Mutating a Helical Minibinder Against a Bacterial Activator Domain

The target was a bacterial transcriptional activator domain-containing protein from Paenibacillaceae, and the sequence used may represent just one domain. Its binding site spanned helices and loops, with two hydrophobic patches set among charged, mostly acidic side chains. The binder was an 86-residue miniprotein. All structures and binding outcomes described here were computed, and none was measured.

Target sequence: MGGNAVLAAGSLQRILAIAPESETDGRELIKLHLEAGNRNEALRVYWQLEQFIRDELGVAMEEETVRLYQQMRHQG

Starting binder sequence: MTAKEEQRADLLLLLSRVTVRMVSTTKRIASHKKELKAAENGEEPGLTGKERRAKIRRLKKQIRDSKKKYAWLAKRYAETQALLAQ

The predicted pose of the binder on its target:
Amino acid sequence: MGGNAVLAAGSLQRILAIAPESETDGRELIKLHLEAGNRNEALRVYWQLEQFIRDELGVAMEEETVRLYQQMRHQG
Amino acid sequence: MTAKEEQRADLLLLLSRVTVRMVSTTKRIASHKKELKAAENGEEPGLTGKERRAKIRRLKKQIRDSKKKYAWLAKRYAETQALLAQ
């Protein structure tokens, strides 16, 4: 990753460690991992986010997040 | 920075992110309620009765889920505020 992308990914990882429900920040981290060619890391972010949303909030994932996951699976 | 100072910085960041999500969730609820009212009033030409009923069910579920998320966020906000006051 370039300099700004590396700083953005580090910040998003810290934000998700503190605010694990944030699908907005989670989607951005997923996109950064995909841009870096790190599909397995992007999937790990998604599954951790989905597990938290399911276990702690008991609600469905946002449509935008689900679409991003489906893109990761089809491009695989 | 000390461990105590790092914890406070994390709590402030958490409060900030929770606040952003509470605001966005409120806006999502308002938007879905407006869309639900339009669907219930039949204001969307080109939908079959079946499509309209399905949309109404979807919007009601989305509003319910968003209210649960807001309640969770509000609890997290209060807990974080209490920790910061110590």
């Amino acid at each position: 990753m370039g300099g700004n992308a590396v700083l953005a990914a580090g910040s998003l990882q810290r934000i998700l460690a503190i605010a694990p429900e944030s699908e907005t920040d989670g989607r951005e981290l997923i996109k950064l991992h995909l841009e870096a060619g790190n599909r397995n890391e992007a999937l790990r972010v998604y599954w951790q986010l989905e597990q938290f949303i399911r276990d702690e909030l008991g609600v469905a994932m946002e449509e935008e997040t689900v679409r991003l996951y489906q893109q990761m699976r089809h491009q695989g | 920075m000390t461990a105590k100072e790092e914890q406070r910085a994390d709590l402030l960041l958490l409060l900030s992110r929770v606040t952003v999500r509470m605001v966005s969730t409120t806006k999502r609820i308002a938007s879905h309620k407006k869309e639900l009212k339009a669907a219930e009033n039949g204001e969307e030409p080109g939908l079959t009765g079946k499509e309209r009923r399905a949309k109404i069910r979807r919007l009601k579920k989305q509003i319910r889920d968003s209210k649960k998320k807001y309640a969770w966020l509000a609890k997290r906000y209060a807990e974080t505020q209490a920790l910061l006051a110590q």

In the starting model, the binder's first helix covered the target's Ile15, Ile18 and Ala19, while its second lay against Phe52, Leu57 and Val59. Salt bridges accompanied both. Each mutant was compared with the reference, meaning the best design so far, which at first was the starting binder.

1. Asp10Phe, Leu14Met and Lys61Phe together gave a predicted loss. On the binder's first helix, Asp10 had formed a salt bridge with target Arg14 and touched Ile18, while Leu14 had rested on Ile18 and Ala19. Lys61, on the second helix, only grazed target Ala60. The mutant could not be placed reliably on the target. Phenylalanine cannot form a salt bridge, but any of the mutations might have been responsible.

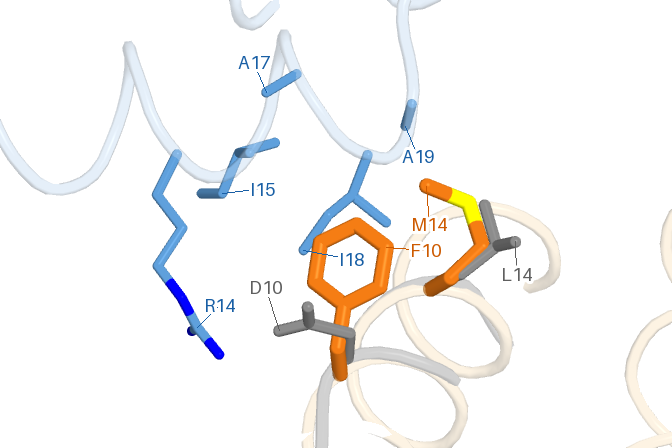
Asp10Phe and Leu14Met are overlaid on the earlier pose near target Arg14, Ile18 and Ala19, with old side chains gray, new ones orange and target residues blue. The close-ups each come from a single predicted structure, whose polar contacts are dashed; the text counts only contacts that most of the models share.

2. With Ala9Ile, Arg17Tyr and Asp65Glu, predicted affinity fell. Binder Ala9 had no consistent contact, Arg17 lay against target Ile15 and paired with Asp25, and Asp65 touched Val59. No dependable binding mode emerged. Arginine offers both a hydrocarbon stem and a positive tip, and losing that tip beside Asp25 was a plausible, though unisolated, cause.

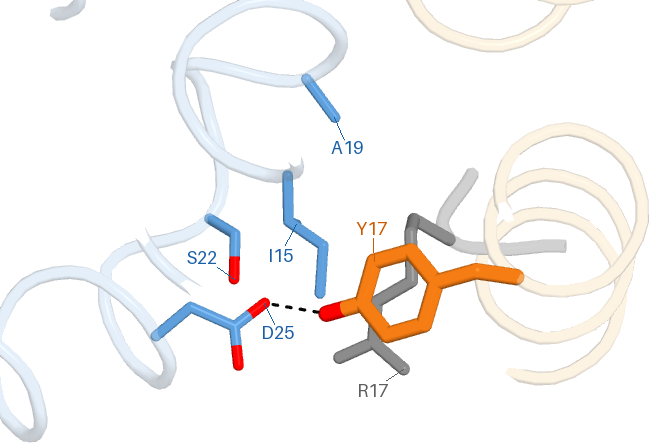
Arg17Tyr is shown with target Ile15, Ala19, Ser22 and Asp25.

3. Arg76Ile alone weakened the modelled interaction. This second-helix arginine had only brushed target Ile18 and Pro20, yet the mutant's placement was uncertain. Such marginal contacts did not explain the result.

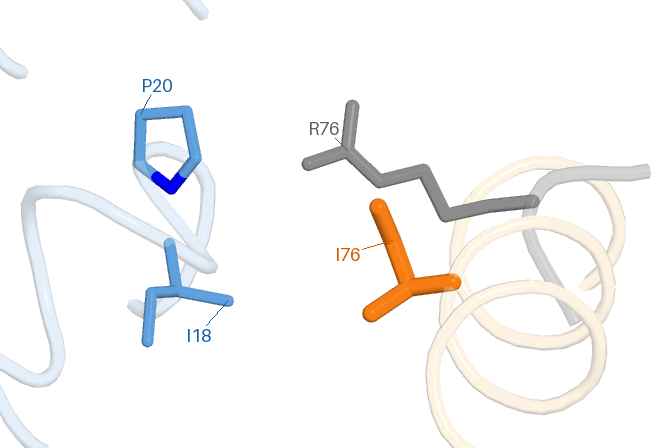
Arg76Ile is shown with target Ile18 and Pro20.

4. The single mutation Asp10Ser produced a predicted loss. Serine is short and neutral, so it could not reproduce the aspartate's salt bridge to target Arg14, and the complex became poorly defined. This suggested that the starting binder benefited from a carboxylate here.

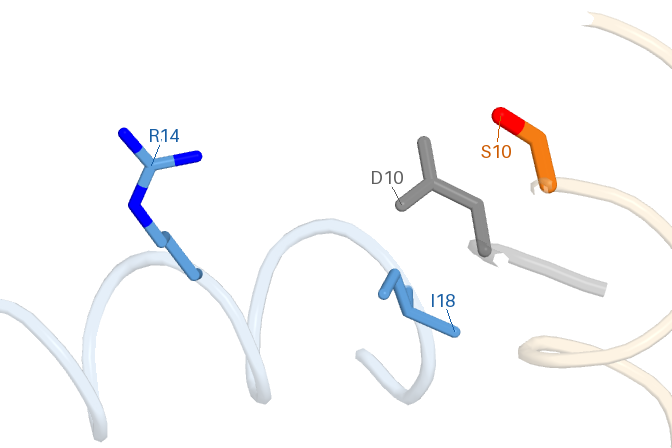
Asp10Ser is shown with target Arg14 and Ile18.

5. Combining Asp10Tyr, Lys61Leu and Leu73Arg lowered predicted affinity. The mutant gave up the charge facing target Arg14, altered the peripheral residue near Ala60, and replaced a second-helix leucine that had leaned on target Glu21. Arginine might in principle pair with that glutamate, but no trustworthy pose showed it doing so.

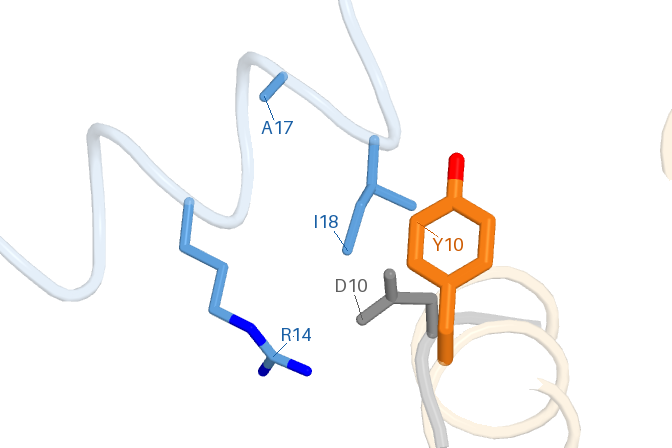
Asp10Tyr is overlaid on the earlier pose beside target Arg14, Ala17 and Ile18.

6. The modelled interaction grew weaker with Arg17Ile, Lys69Phe and Arg76Met. Binder Lys69 had bridged target Glu23 and Glu62 while lying against Leu57, and Arg17 had paired with Asp25. The mutant had no well-defined pose. Replacing three basic residues with hydrophobic ones probably suited this acidic surface poorly, although their effects could not be separated.

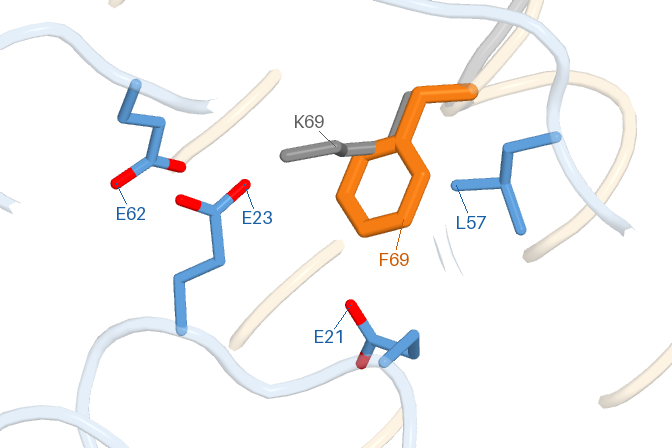
Lys69Phe is overlaid on the earlier pose among target Glu21, Glu23, Leu57 and Glu62.

7. Asp10Ile, Lys61Arg and Arg76Gln brought a predicted loss. Isoleucine might have suited target Ile18 but offered no charge to Arg14, and the other mutations altered residues with only glancing contacts. The binder's position was unresolved. Since single mutations at positions 10 and 76 had each been unfavorable, either could have contributed.

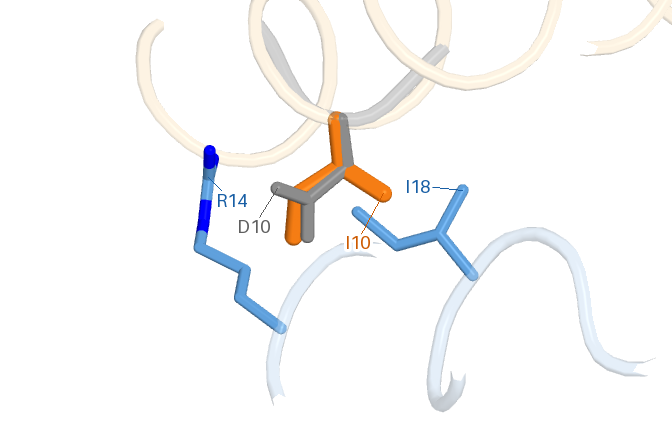
Asp10Ile is overlaid on the earlier pose beside target Arg14 and Ile18.

8. For Asp10Asn, Lys68Gly and Leu73Val, predicted affinity dropped. Binder Lys68 had hydrogen-bonded to the backbone of target Gly58 and touched Val59. Glycine removed that side chain and tends to destabilize helices, asparagine neutralized the partner of target Arg14, and valine shortened the residue facing Glu21. With no reliable pose, these remained candidate explanations.

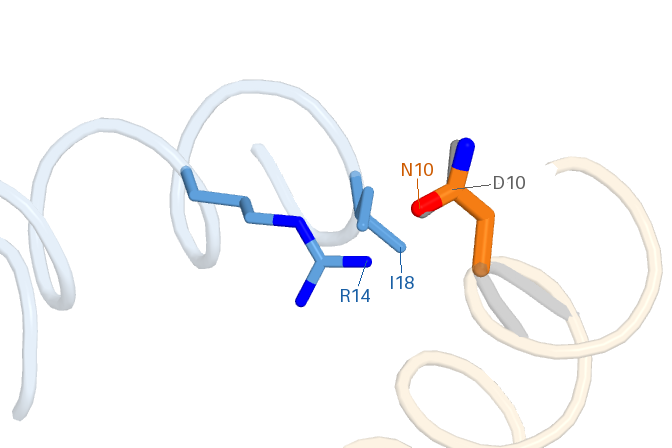
Asp10Asn is overlaid on the earlier pose beside target Arg14 and Ile18.

9. Leu13Phe, Leu14Lys and Leu73Phe made the modelled interaction weaker. Binder Leu13 and Leu14 had both covered target Ile18, with Leu14 also reaching Ala19, and Leu73 had touched Glu21. The mutant did not settle convincingly on the target. A charge on the hydrophobic patch or the added aromatic bulk may have interfered.

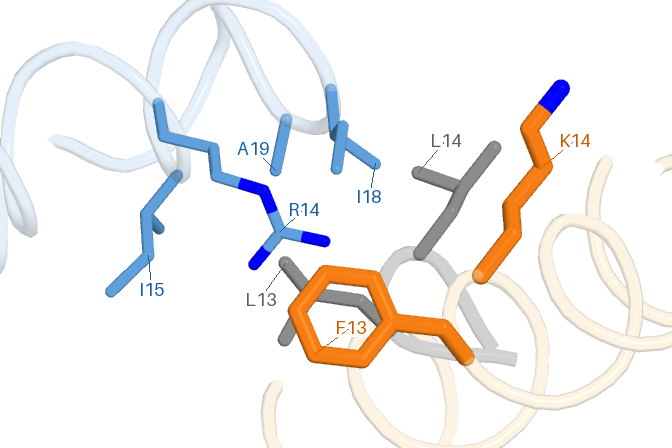
Leu13Phe and Leu14Lys are shown with target Arg14, Ile15, Ile18 and Ala19.

10. Ser24Glu gave a large predicted gain and became the reference. The serine, on the binder's first helix, had made no lasting contact. The longer glutamate hydrogen-bonded to target Thr24 and formed a salt bridge with Arg27, despite lying near the like-charged Glu62. Elsewhere, binder Leu13 reached target Ile15, while Arg28 and His32 both engaged target Glu63. An idle position had apparently become a polar anchor that helped seat the helix.

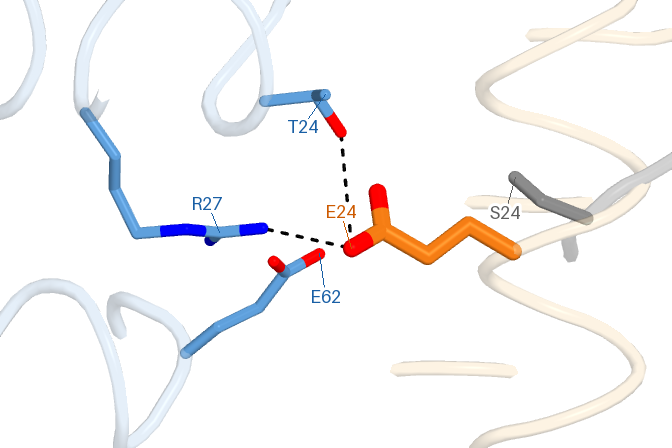
Ser24Glu is shown with target Thr24, Arg27 and Glu62.

11. Predicted affinity fell sharply with Glu24Trp. The glutamate's links to target Thr24 and Arg27 gave way to an uncertain pose. A bulky, neutral ring seemed a poor match for this polar spot.

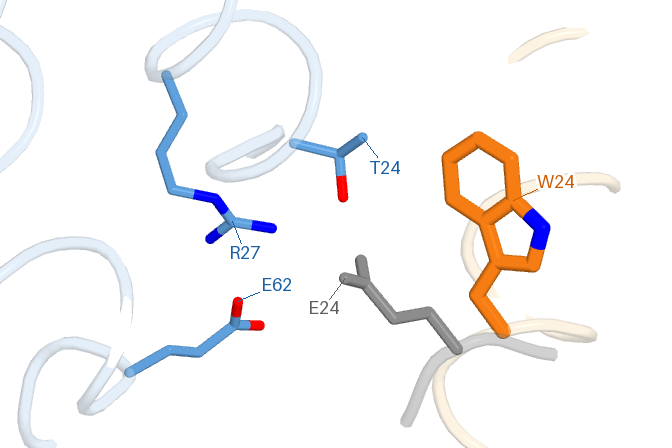
Glu24Trp is shown with target Thr24, Arg27 and Glu62.

12. Asp10Tyr, His32Arg and Leu73Ala caused a large predicted loss. Tyr10 lay against target Arg14, Ile15 and Ile18 and hydrogen-bonded to the Ile15 backbone, but the salt bridge was gone. Arg32 lost the histidine's hydrogen bond to target Glu63, and Ala73 lost a faint contact with Glu21. Among other shifts, binder Leu14 left target Ala19, and Lys69 moved from Leu57 toward Val59 and Ala60. The tyrosine's extra contacts evidently did not offset the combined changes.

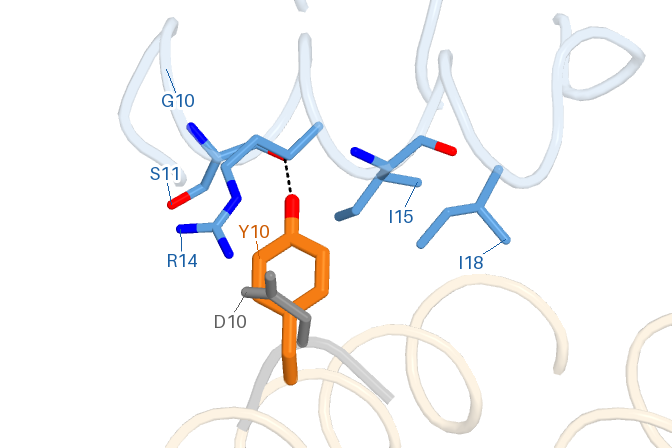
Asp10Tyr is shown near target Arg14, Ile15 and Ile18, with the earlier binder laid onto the new pose.

13. Leu13Ile left predicted affinity essentially unchanged, and the reference was kept. The leucine had touched target Ile15, whereas the isoleucine touched Ile18. One hydrophobic contact was exchanged for another, suggesting that either aliphatic shape served on this patch.

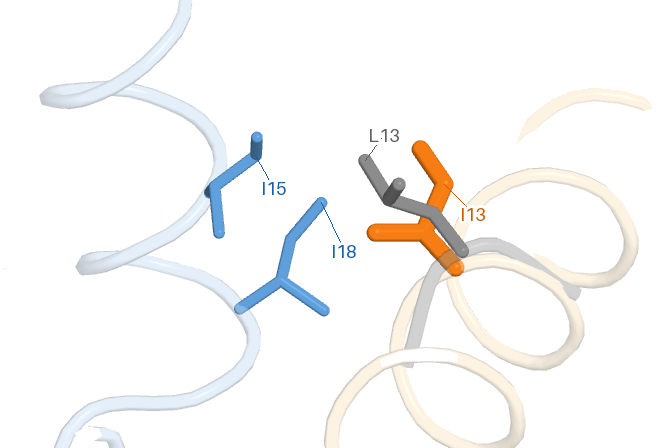
Leu13Ile is shown with target Ile15 and Ile18.

14. With Glu24Gln, the modelled interaction became much weaker. Glutamine kept the hydrogen bond to target Thr24 but lacked the salt bridge to Arg27, and binder His32 lost its bond to Glu63. Because glutamine nearly matches glutamate in size, the comparison pointed to the negative charge as the important feature. This also fitted the poorer results with serine and tryptophan.

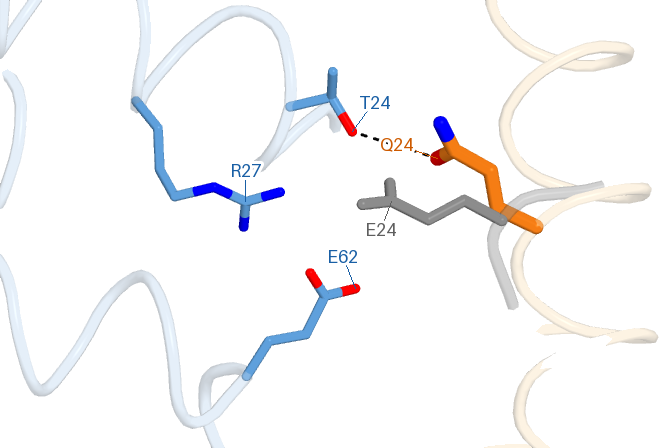
Glu24Gln is shown with target Thr24, Arg27 and Glu62.

15. Ala9Glu, Arg21Gln and Glu44Val yielded a predicted gain, and all were carried into the new reference. Binder Arg21 had touched target Ser22 and Glu23, bonded to Thr24 and paired with Glu62, but it also sat near the positive Arg27. Gln21 instead hydrogen-bonded to target Glu21 and nestled against it and Ser22. Glu9 just reached target Arg14, and loop position 44 made no steady contact before or after. The bonds from binder Arg28 and His32 to target Glu63 disappeared. Relief of repulsion near Arg27 may have helped, but no mutation was tested alone.

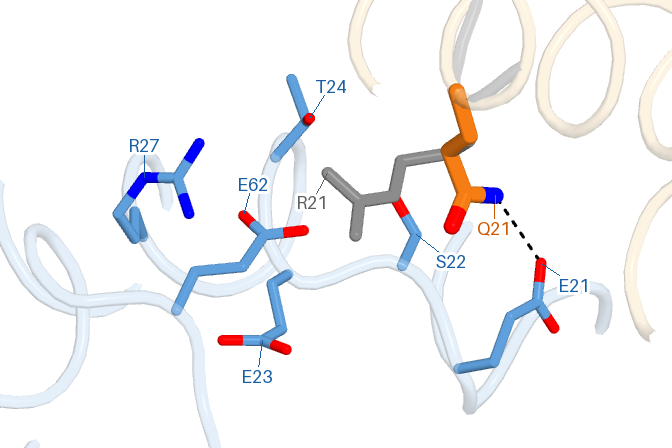
Arg21Gln is shown with target Glu21, Ser22, Glu23, Thr24, Arg27 and Glu62.

16. Lys69Tyr sharply reduced predicted affinity. Tyrosine kept the contact with target Leu57, lay against Glu21 and bonded to its backbone, but forfeited the salt bridges to Glu23 and Glu62. Binder Gln21 also lost its hold on target Glu21. New contacts from binder Arg17 to Asp25 and Arg76 to Glu21 did not compensate. As with the phenylalanine mutant, the result suggested that this acidic pair preferred a positive partner.

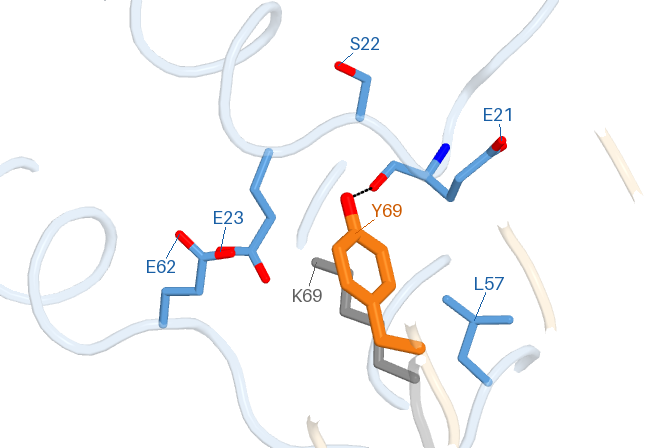
Lys69Tyr is shown with target Glu21, Glu23, Leu57 and Glu62.

17. Arg28Met made little difference to the modelled interaction, so the reference stood. Methionine still lay against target Glu62, but lost both the salt bridge to it and the like-charge approach to Arg27. The lost attraction and the relieved repulsion may have roughly cancelled.

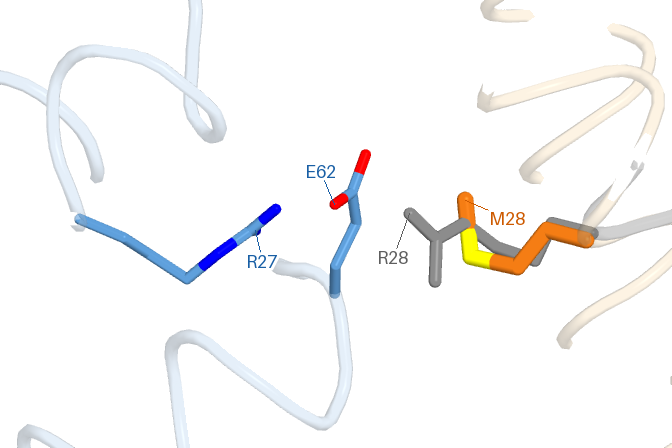
Arg28Met is shown with target Arg27 and Glu62.

The best design was mutant 15, carrying Ala9Glu, Arg21Gln, Ser24Glu and Glu44Val. Its predicted binding was far better than that of the start, and its interface was modelled with confidence.

Final binder sequence: MTAKEEQREDLLLLLSRVTVQMVETTKRIASHKKELKAAENGEVPGLTGKERRAKIRRLKKQIRDSKKKYAWLAKRYAETQALLAQ

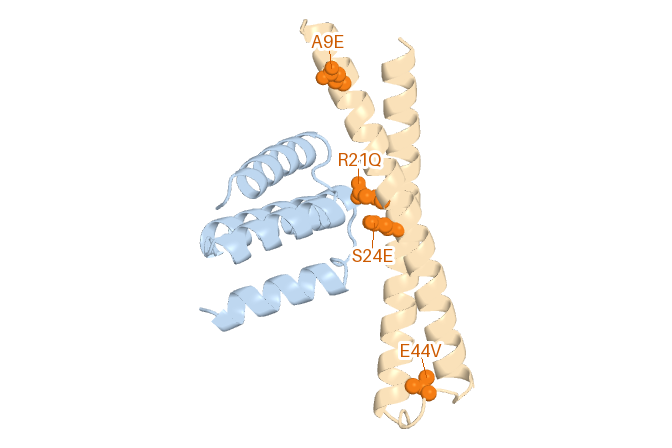
The final complex is shown with the target pale blue, the binder pale orange and the side chains that differ from the start as orange spheres.

For this target, the predictions favored hydrophobic cover combined with well-placed charges. The clearest preferences were for glutamate at binder position 24, beside target Thr24 and Arg27, and lysine at 69, between Glu23 and Glu62. Glu24 kept its hydrogen bond in the final model, although its salt bridge was not evident there. Aspartate at 10, facing target Arg14, was also favored. Grouped mutations gave more tentative support to arginine at 17, facing Asp25, and glutamine at 21, against Glu21.

Aliphatic residues at binder positions 13 and 14 covered the patch around target Ile18. On the second helix, Asp65 and Lys68 held the loop around target Val59, Gln62 bonded to Glu63, and Trp72, which was never mutated, covered Phe52 and Leu57. Isoleucine at 13 and methionine at 28 were tolerated. The predictions argued against neutralizing positions 10, 24 or 69, even with aromatic rings that added contacts, and against treating a peripheral residue such as Arg76 as free to change.